# Mutating an antibody Fv against a GIY-YIG domain protein

The target is a GIY-YIG catalytic domain-containing protein from Eubacteriales.

Target sequence: MKDKKSKKALRAQYEERTITGGVYVIRNTQSGQILLESTTDLTGSRNRFDFARKTGAGVNLKLQRDWSHLGGDQFEFEVLETLDKSETQTGEAFAEDLEVLEEFWQEKLKDAYFY

Starting Fv, with each chain numbered sequentially: VH: QVQLQESGPGLVAPSQSLSITCTVSGFLLSDYSVNWVRQPPGKGLEWLGMIWAGGYTEYNSALKSRLSISKDNSKSQVFLKMNSLHTDDTARYYCARTKLLGLEYWGQGTTVTVSS VL: DIVLTQSPASLSASVGETVTITCRASGNLYNRLAWYQQKQGKSPQLLVYYGSKLADGVPSRFSGSGSGTQYSLKINSLQPDDFGSYYCQHAYSPYTFGGGTKLEIK

This is the structural model for those sequences.
């Protein structure tokens, strides 16, 4: 395979990567209490949760008391809705869309037990 | 590439049940919400209901008693069931993926005729 | 349930003209309103979401505006390809479509 073709294939794969944000909850499975947040980087937010679960480090401040008492295994990460960034959309406009989506889910889940 | 495709029975007798399948590709149903919309011949669009990424459902209040929406994430399929069909249920049925409370990607739709 | 009243029901205009279609809600939508174009025999296409945000690939001659209970879709410099039906839709639980506006080219 020519070096030129291999580099072009890698660039195409990178350019096909979709930037994905969303709204998610972290649920205390013992109390039913939830933390609802939005993110422009859903993969990054999931990875931070997984890291906190594995190591106990980097726990969200609102969760720290219950996390230390119950352990990370009692918490679940659940995506409520995913939003792709469009190719013509600025990063700022994408963040605004996620704020709107978070507001919608806060209203939809207004009867939930929040952190 | 995001795609949605509806598959339905074509012709159904009154009083029977309608089942339509929406098969999706290019995204995971566990991450995105899907809506059902219909359009009777020569008339406007009517929202039927939706299933959220997490599995919650919501329905058009006028039709709620006859509708059921479900999905199978592993098969990339969303299902619409409507009971007690009337001739007024004759329409083109669409599924569509949500984008920030609007409907960005639509299937081509499938026509269902309710006739004896 | 919030009711949408879309006007006019039909509209005739010439290529190059500017038209405005309105959607009035019976209660505050908080900008949770979208606009769609549907050409005959085709699926609807999203034009505008969240009141005024232009969907990907939609020409800038389309614009959405409004707030609260009153929203508008404006089409500047009509093209032959713009004729068809237009629908507003709110997403303030549950979702509902307006009755539609048929745009015909004179």
């Amino acid at each position: 395979m020519k070096d030129k073709k291999s580099k072009k294939a890698l660039r195409a794969q990178y350019e096909e990567r979709t930037i994905t944000g969303g709204v998610y909850v972290i649920r205390n499975t013992q109390s039913g209490q939830i933390l609802l947040e939005s993110t422009t980087d859903l993969t990054g937010s999931r990875n931070r949760f997984d890291f906190a679960r594995k190591t106990g480090a980097g726990v969200n401040l609102k969760l720290q008391r219950d996390w230390s008492h119950l352990g990370g295994d009692q918490f679940e990460f659940e995506v409520l809705e995913t939003l792709d960034k469009s190719e013509t959309q600025t990063g700022e406009a994408f963040a605004e869309d996620l704020e709107v989506l978070e507001e919608f889910w806060q209203e939809k889940l207004k009867d939930a037990y929040f952190y | 590439q995001v795609q949605l495709q509806e598959s339905g029975p074509g012709l159904v007798a009154p009083s029977q049940s309608l089942s339509i399948t929406c098969t999706v590709s290019g995204f995971l149903l566990s991450d995105y919400s899907v809506n059902w919309v219909r359009q009777p011949p020569g008339k406007g669009l009517e929202w039927l209901g939706m299933i959220w990424a997490g599995g919650y459902t919501e329905y058009n209040s006028a039709l709620k008693s006859r509708l059921s929406i479900s999905k199978d994430n592993s098969k990339s399929q969303v299902f619409l069931k409507m009971n007690s069909l009337h001739t007024d249920d004759t329409a083109r049925y669409y599924c569509a993926r949500t984008k920030l409370l609007g409907l960005e990607y639509w299937g081509q739709g499938t026509t269902v005729t309710v006739s004896s | 349930d919030i009711v949408l009243t879309q006007s006019p029901a039909s509209l005739s205009a010439s290529v190059g003209e500017t038209v405005t279609i309105t959607c009035r809600a019976s209660g505050n939508l908080y900008n949770r309103l979208a606009w769609y174009q549907q050409k005959q025999g085709k699926s609807p296409q999203l034009l505008v979401y969240y009141g005024s945000k232009l969907a990907d690939g939609v020409p800038s001659r389309f614009s959405g505006s409004g707030s609260g209970t009153q929203y508008s879709l404006k089409i500047n410099s009509l093209q032959p390809d713009d004729f068809g039906s237009y629908y507003c839709q709110h997403a303030y639980s549950p979702y509902t479509f307006g009755g539609g506006t048929k745009l015909e080219i004179k």

All structures and effects on binding here are a model's predictions, not measurements.

## The light chain around CDR-L2

Predicted affinity after light Y49->T/Y50->R/Y92->K stands far below that of the starting design, our first incumbent. Light Y49 hydrogen-bonds to target D97, light Y50 rests on target V100, and light Y92 contacts target E107. With all three tyrosines gone, the model cannot place the antibody reliably, and the blame can't be apportioned.

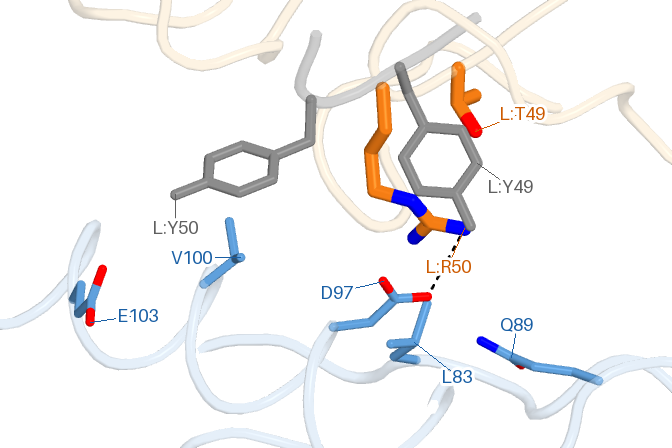
Light Y49->T and Y50->R near target D97, V100 and E103, with old side chains gray, new ones orange and target residues blue. Only one of the repeated predictions is pictured each time, with dashes for its possible hydrogen bonds; only those that persist from model to model count as bonds in the text.

With light Y49->Q alone, computed binding comes out much weaker than for the incumbent. Again there is no trustworthy pose. Glutamine can donate a hydrogen bond too, so I suspect the rigid ring matters, holding the tyrosine hydroxyl against target D97.

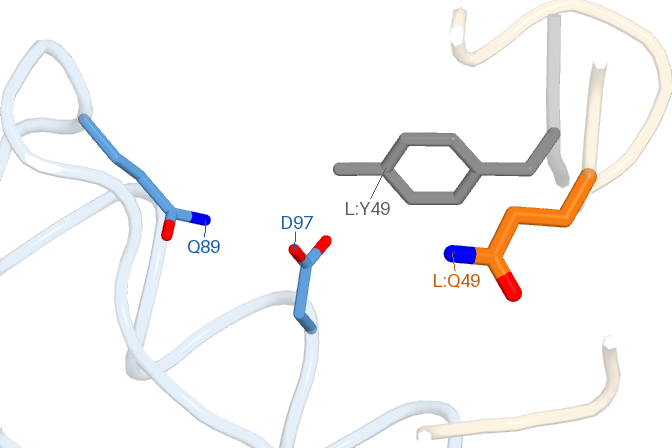
Light Y49->Q beside target Q89 and D97.

## CDR-H3 and its neighbours

With heavy R97->L/L101->Y, the binder is expected to bind far less tightly. Leucine cannot replace the salt bridge from heavy R97 to target D84, and tyrosine adds a hydroxyl where heavy L101 touches target F104. The pose is too uncertain to show which matters.

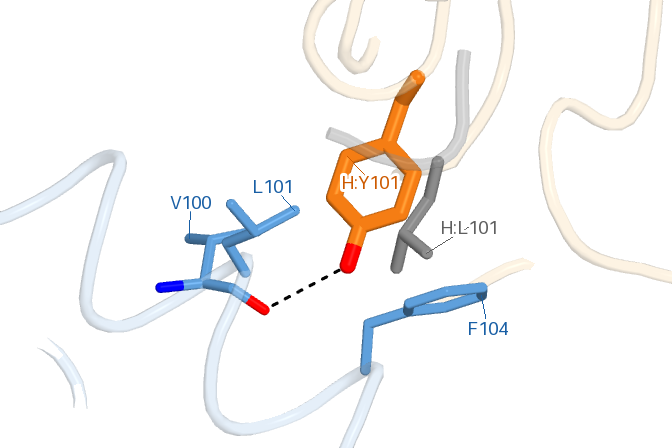
Heavy L101->Y near target V100, L101 and F104.

After heavy L100->Y and light Y49->R, the binder is predicted to hold the target much more loosely than the incumbent does. Heavy L100 sits against target D97, V100 and L101, where tyrosine may be too bulky. No dependable pose emerges, though, and losing light Y49 is already costly by itself.

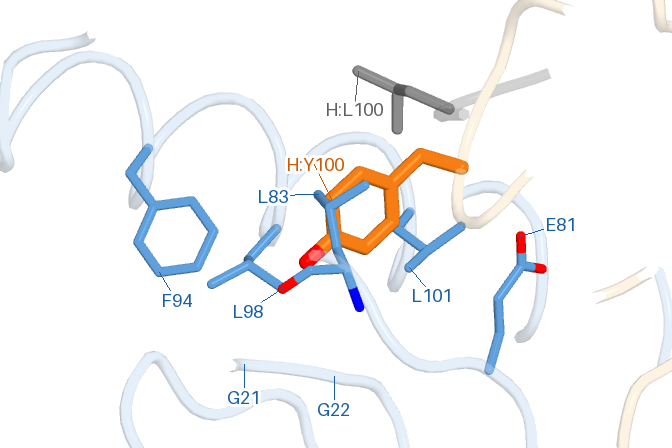
Heavy L100->Y laid onto the earlier design's pose, near target E81, L83, L98 and L101.

Once heavy E58->Y/K99->S is introduced, the modelled interaction weakens sharply. Heavy E58 pairs with target K108, while heavy K99 only grazes target L83 and D84. Removing that salt bridge is a plausible cause, but with two mutations and no settled pose it remains a guess.

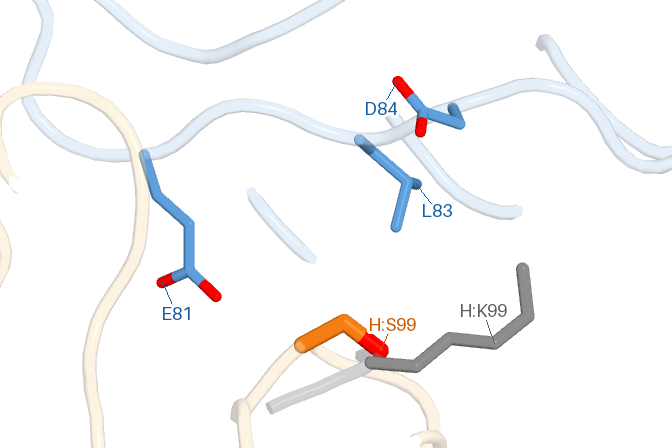
Heavy K99->S laid onto the earlier design's pose, near target E81, L83 and D84.

## CDR-L1 and CDR-H1

For light Y30->K, the prediction is a large improvement. The tyrosine makes no consistent contact, whereas lysine forms a salt bridge with target E107, which light R32 also engages. Light Y92 stops packing against that glutamate, so the site seems to prefer a second positive charge. This variant becomes the incumbent.

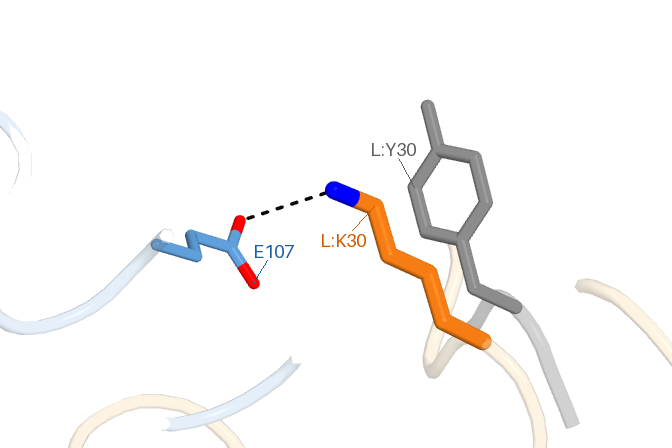
Light Y30->K beside target E107.

Predicted affinity after heavy D31->S stands level with the incumbent's. Serine gives up a salt bridge to target R46 but keeps both backbone-mediated hydrogen bonds with target T82. Those bonds probably matter more than the charge. The incumbent stays.

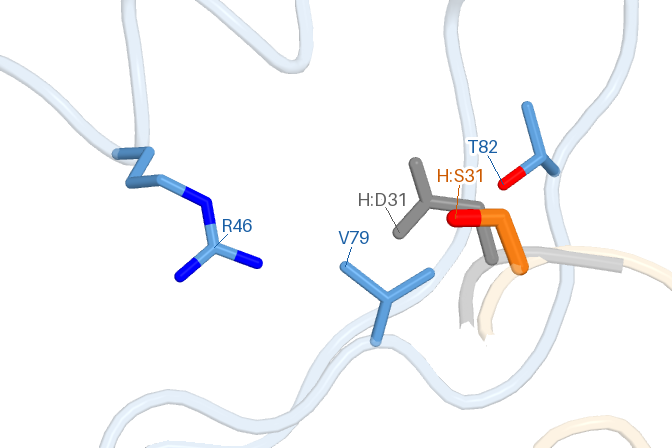
Heavy D31->S near target R46, V79 and T82.

With heavy Y32->L, computed binding comes out weaker. Tyrosine lies against target T82 and D84 and hydrogen-bonds to the latter; leucine, with no hydroxyl, touches target E81 and T82 instead. The bridge from heavy R97 to target D84 also disappears, suggesting that the tyrosine helps organize this polar cluster.

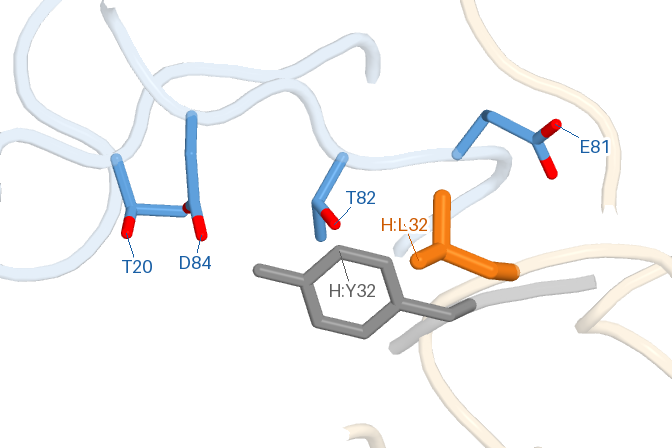
Heavy Y32->L among target T20, E81, T82 and D84.

With light R32->L, the binder is expected to bind much less tightly. The arginine's salt bridge to target E107 is traded for a glancing contact with target F104, and light D56 loses its hold on target S86 and T88. Apparently light K30 cannot cover for the missing charge.

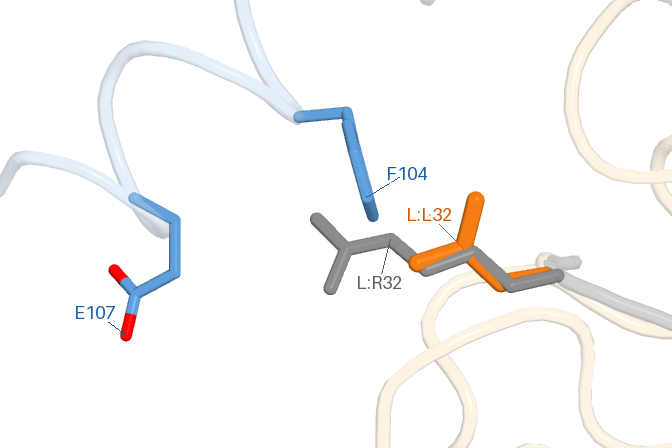
Light R32->L near target F104 and E107.

After heavy D31->N/E58->D/K99->R, the binder is predicted to hold on more loosely than the incumbent. Heavy N31 loses the target R46 bridge and one hydrogen bond with target T82, while heavy D58 still reaches target K108. Heavy R99 gains contacts with target L83, Q89 and the D84 backbone, but heavy R97 lets go of target D84. The two arginines may compete, although nothing isolates that effect.

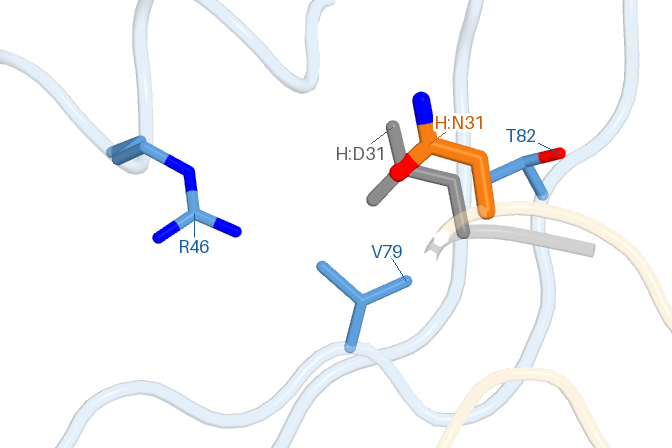
Heavy D31->N with target R46, V79 and T82.

Once heavy D31->N and light R32->I are introduced, the modelled interaction weakens greatly. Heavy N31 keeps both bonds with target T82, and light I32 leans on target F104 but cannot pair with E107. The antibody shifts, breaking the links from heavy R97 to target D84 and light Y49 to target D97. Given the leucine result, losing light R32 is the likelier cause.

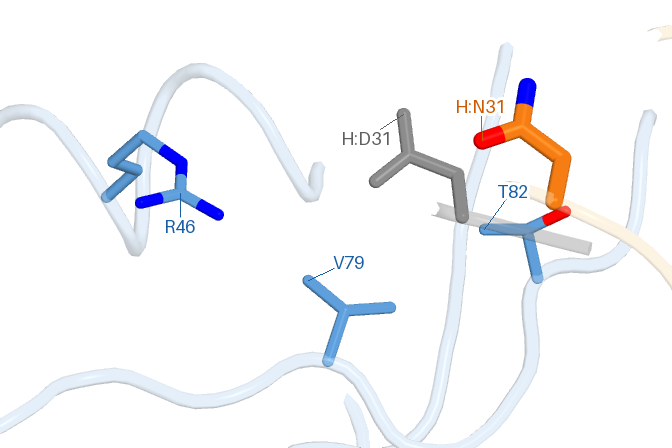
Heavy D31->N in this variant, beside target R46, V79 and T82.

## The heavy loops and the end of CDR-L2

For heavy D31->N/G54->L and light A55->Q, the prediction is an improvement. Heavy N31 retains the hydrogen bonds with target T82 and drops the R46 bridge. Heavy L54 brushes target V79 and L80, where glycine brushed E78, and light position 55 has no lasting contact before or after. The contacts don't explain the gain, but all three mutations pass into the new incumbent.

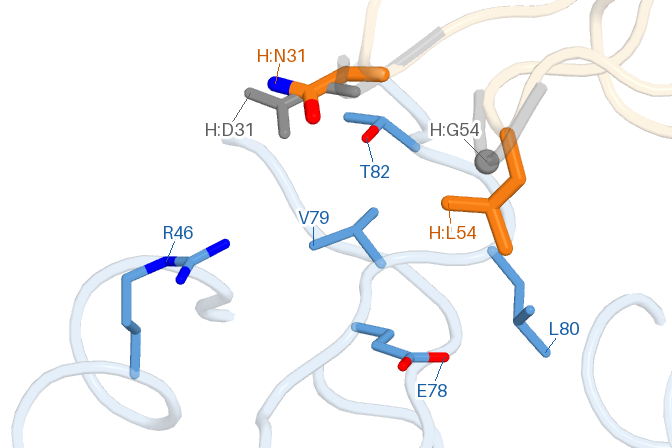
Heavy D31->N and G54->L near target R46, E78, V79, L80 and T82.

Predicted affinity after heavy N31->Y/L100->V and light D56->L stands below the incumbent's. Heavy Y31 adds contacts with target R11, Y14 and E15. However, the shorter heavy V100 no longer reaches target L101, light L56 cannot hydrogen-bond to target T88, and heavy R97 loses target D84. The new surface contacts seem not to repay these losses.

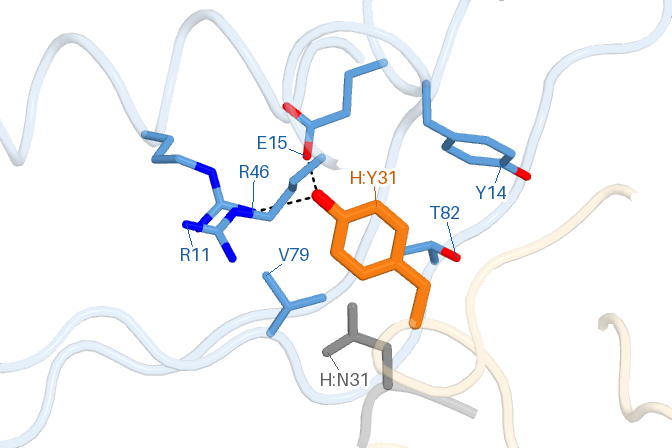
Heavy N31->Y among target R11, Y14, E15 and T82.

With heavy L101->I and light Y49->S/D56->L, computed binding comes out far weaker. Heavy I101 leaves target F104 and only skims V100, while light S49 and L56 lose steady contact with target D97 and the S86 to T88 loop, respectively. The pose moves, and heavy N31 parts from target T82. This fits the earlier sensitivity of light Y49, though the other mutations may contribute.

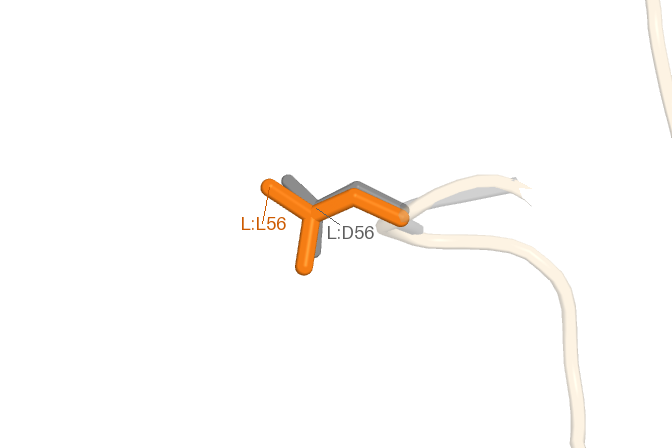
Light D56->L, with the old binder laid onto the new pose and no target residue close enough to draw.

## The loops around target F104 and K108

With heavy Y56->E/L101->F, the binder is expected to bind more tightly. Heavy position 56, previously without a stable contact, now joins heavy E58 in pairing with target K108. Heavy F101 covers both target V100 and F104, where leucine packed against only F104. Both changes make chemical sense, and neither can take sole credit. The pair is carried forward in the incumbent.

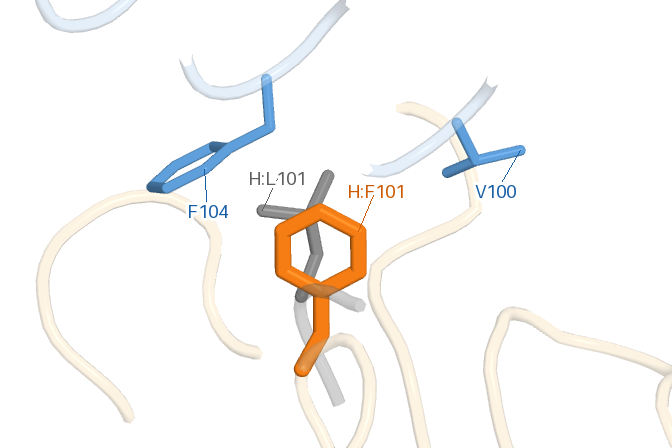
Heavy L101->F against target V100 and F104.

After light L33->V, the binder is predicted to hold on about as tightly as the incumbent. Neither side chain makes steady contact with the target, so a neutral result is unsurprising. The leucine stays.

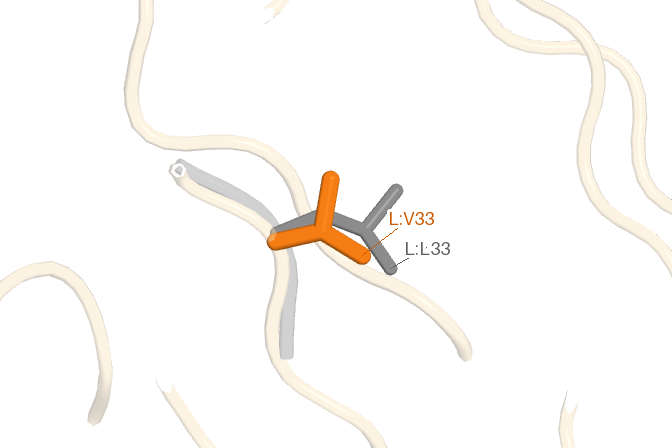
Light L33->V, with no target residue close enough to draw.

Once heavy L100->F/F101->L and light Y92->G are introduced, the modelled interaction weakens markedly. Heavy F100 touches the same target residues as leucine, heavy L101 gives up target V100 for target L101, and light position 92 is peripheral either way. The bonds from light Y49 to target D97 and heavy E56 to target K108 vanish. The ring may fit poorly at heavy position 100, but the three effects can't be separated.

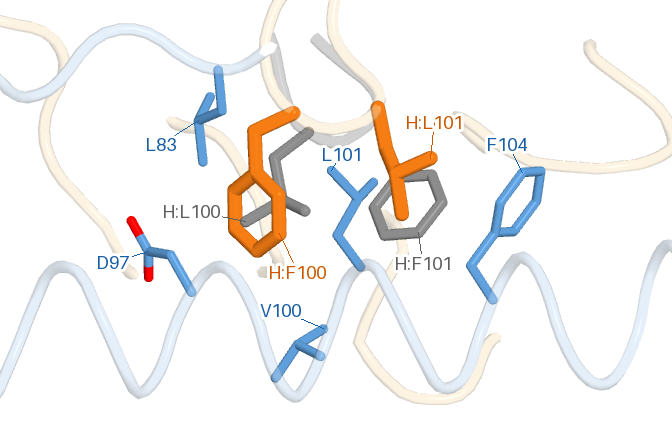
Heavy L100->F/F101->L near target L83, D97, V100, L101 and F104.

For heavy E58->D, the prediction is a neutral change, so the incumbent stays. The shorter acid still pairs with target K108, while heavy E56 stops doing so. One carboxylate on that lysine may be enough.

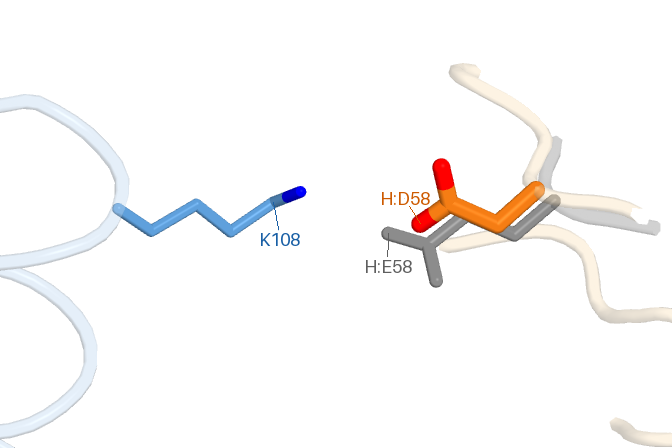
Heavy E58->D beside target K108.

## The whole interface

The best design carries heavy D31->N/G54->L/Y56->E/L101->F and light Y30->K/A55->Q. It has a confidently modelled interface and is predicted to bind far better than the starting Fv.

Final sequence: VH: QVQLQESGPGLVAPSQSLSITCTVSGFLLSNYSVNWVRQPPGKGLEWLGMIWALGETEYNSALKSRLSISKDNSKSQVFLKMNSLHTDDTARYYCARTKLFGLEYWGQGTTVTVSS VL: DIVLTQSPASLSASVGETVTITCRASGNLKNRLAWYQQKQGKSPQLLVYYGSKLQDGVPSRFSGSGSGTQYSLKINSLQPDDFGSYYCQHAYSPYTFGGGTKLEIK

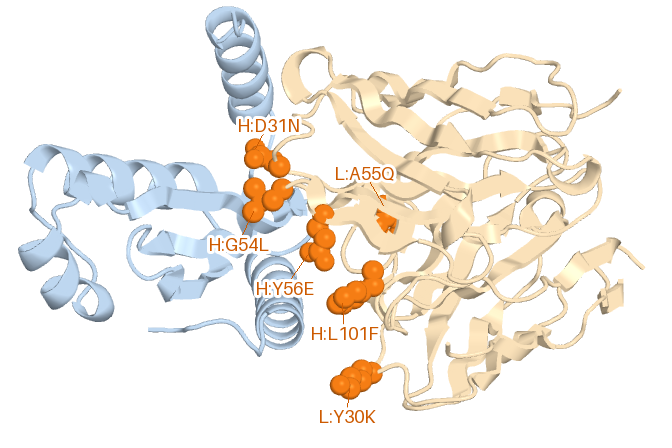
The final complex, with the target pale blue, the binder pale orange and side chains that differ from the start as orange spheres.

Along the target helix from D97 to K108, the predictions favor hydrophobic packing bordered by complementary charges. Heavy L100, F101 and W52, with light Y50, cover target V100, L101, F104 and W105. Target E107 wants positive partners at light 30 and 32, both supported by single mutations. Target K108 pairs with an acid at heavy 58, either glutamate or aspartate, and target D97 is held by light Y49 and K53.

On the neighbouring strand, the predictions favor backbone hydrogen bonds between heavy 31 and target T82, which several side chains allow, and heavy Y32 and R97 together on target D84. Light D56 adds a hydrogen bond to target T88 in the adjoining loop.

The clearest things to avoid are replacing light Y49 and putting an aliphatic residue at light 32 or heavy 32. Every variant that changes heavy L100 is also predicted to bind less well, though always alongside other mutations. Finally, be wary of extra contacts that come at the expense of those on target D84, D97 or E107.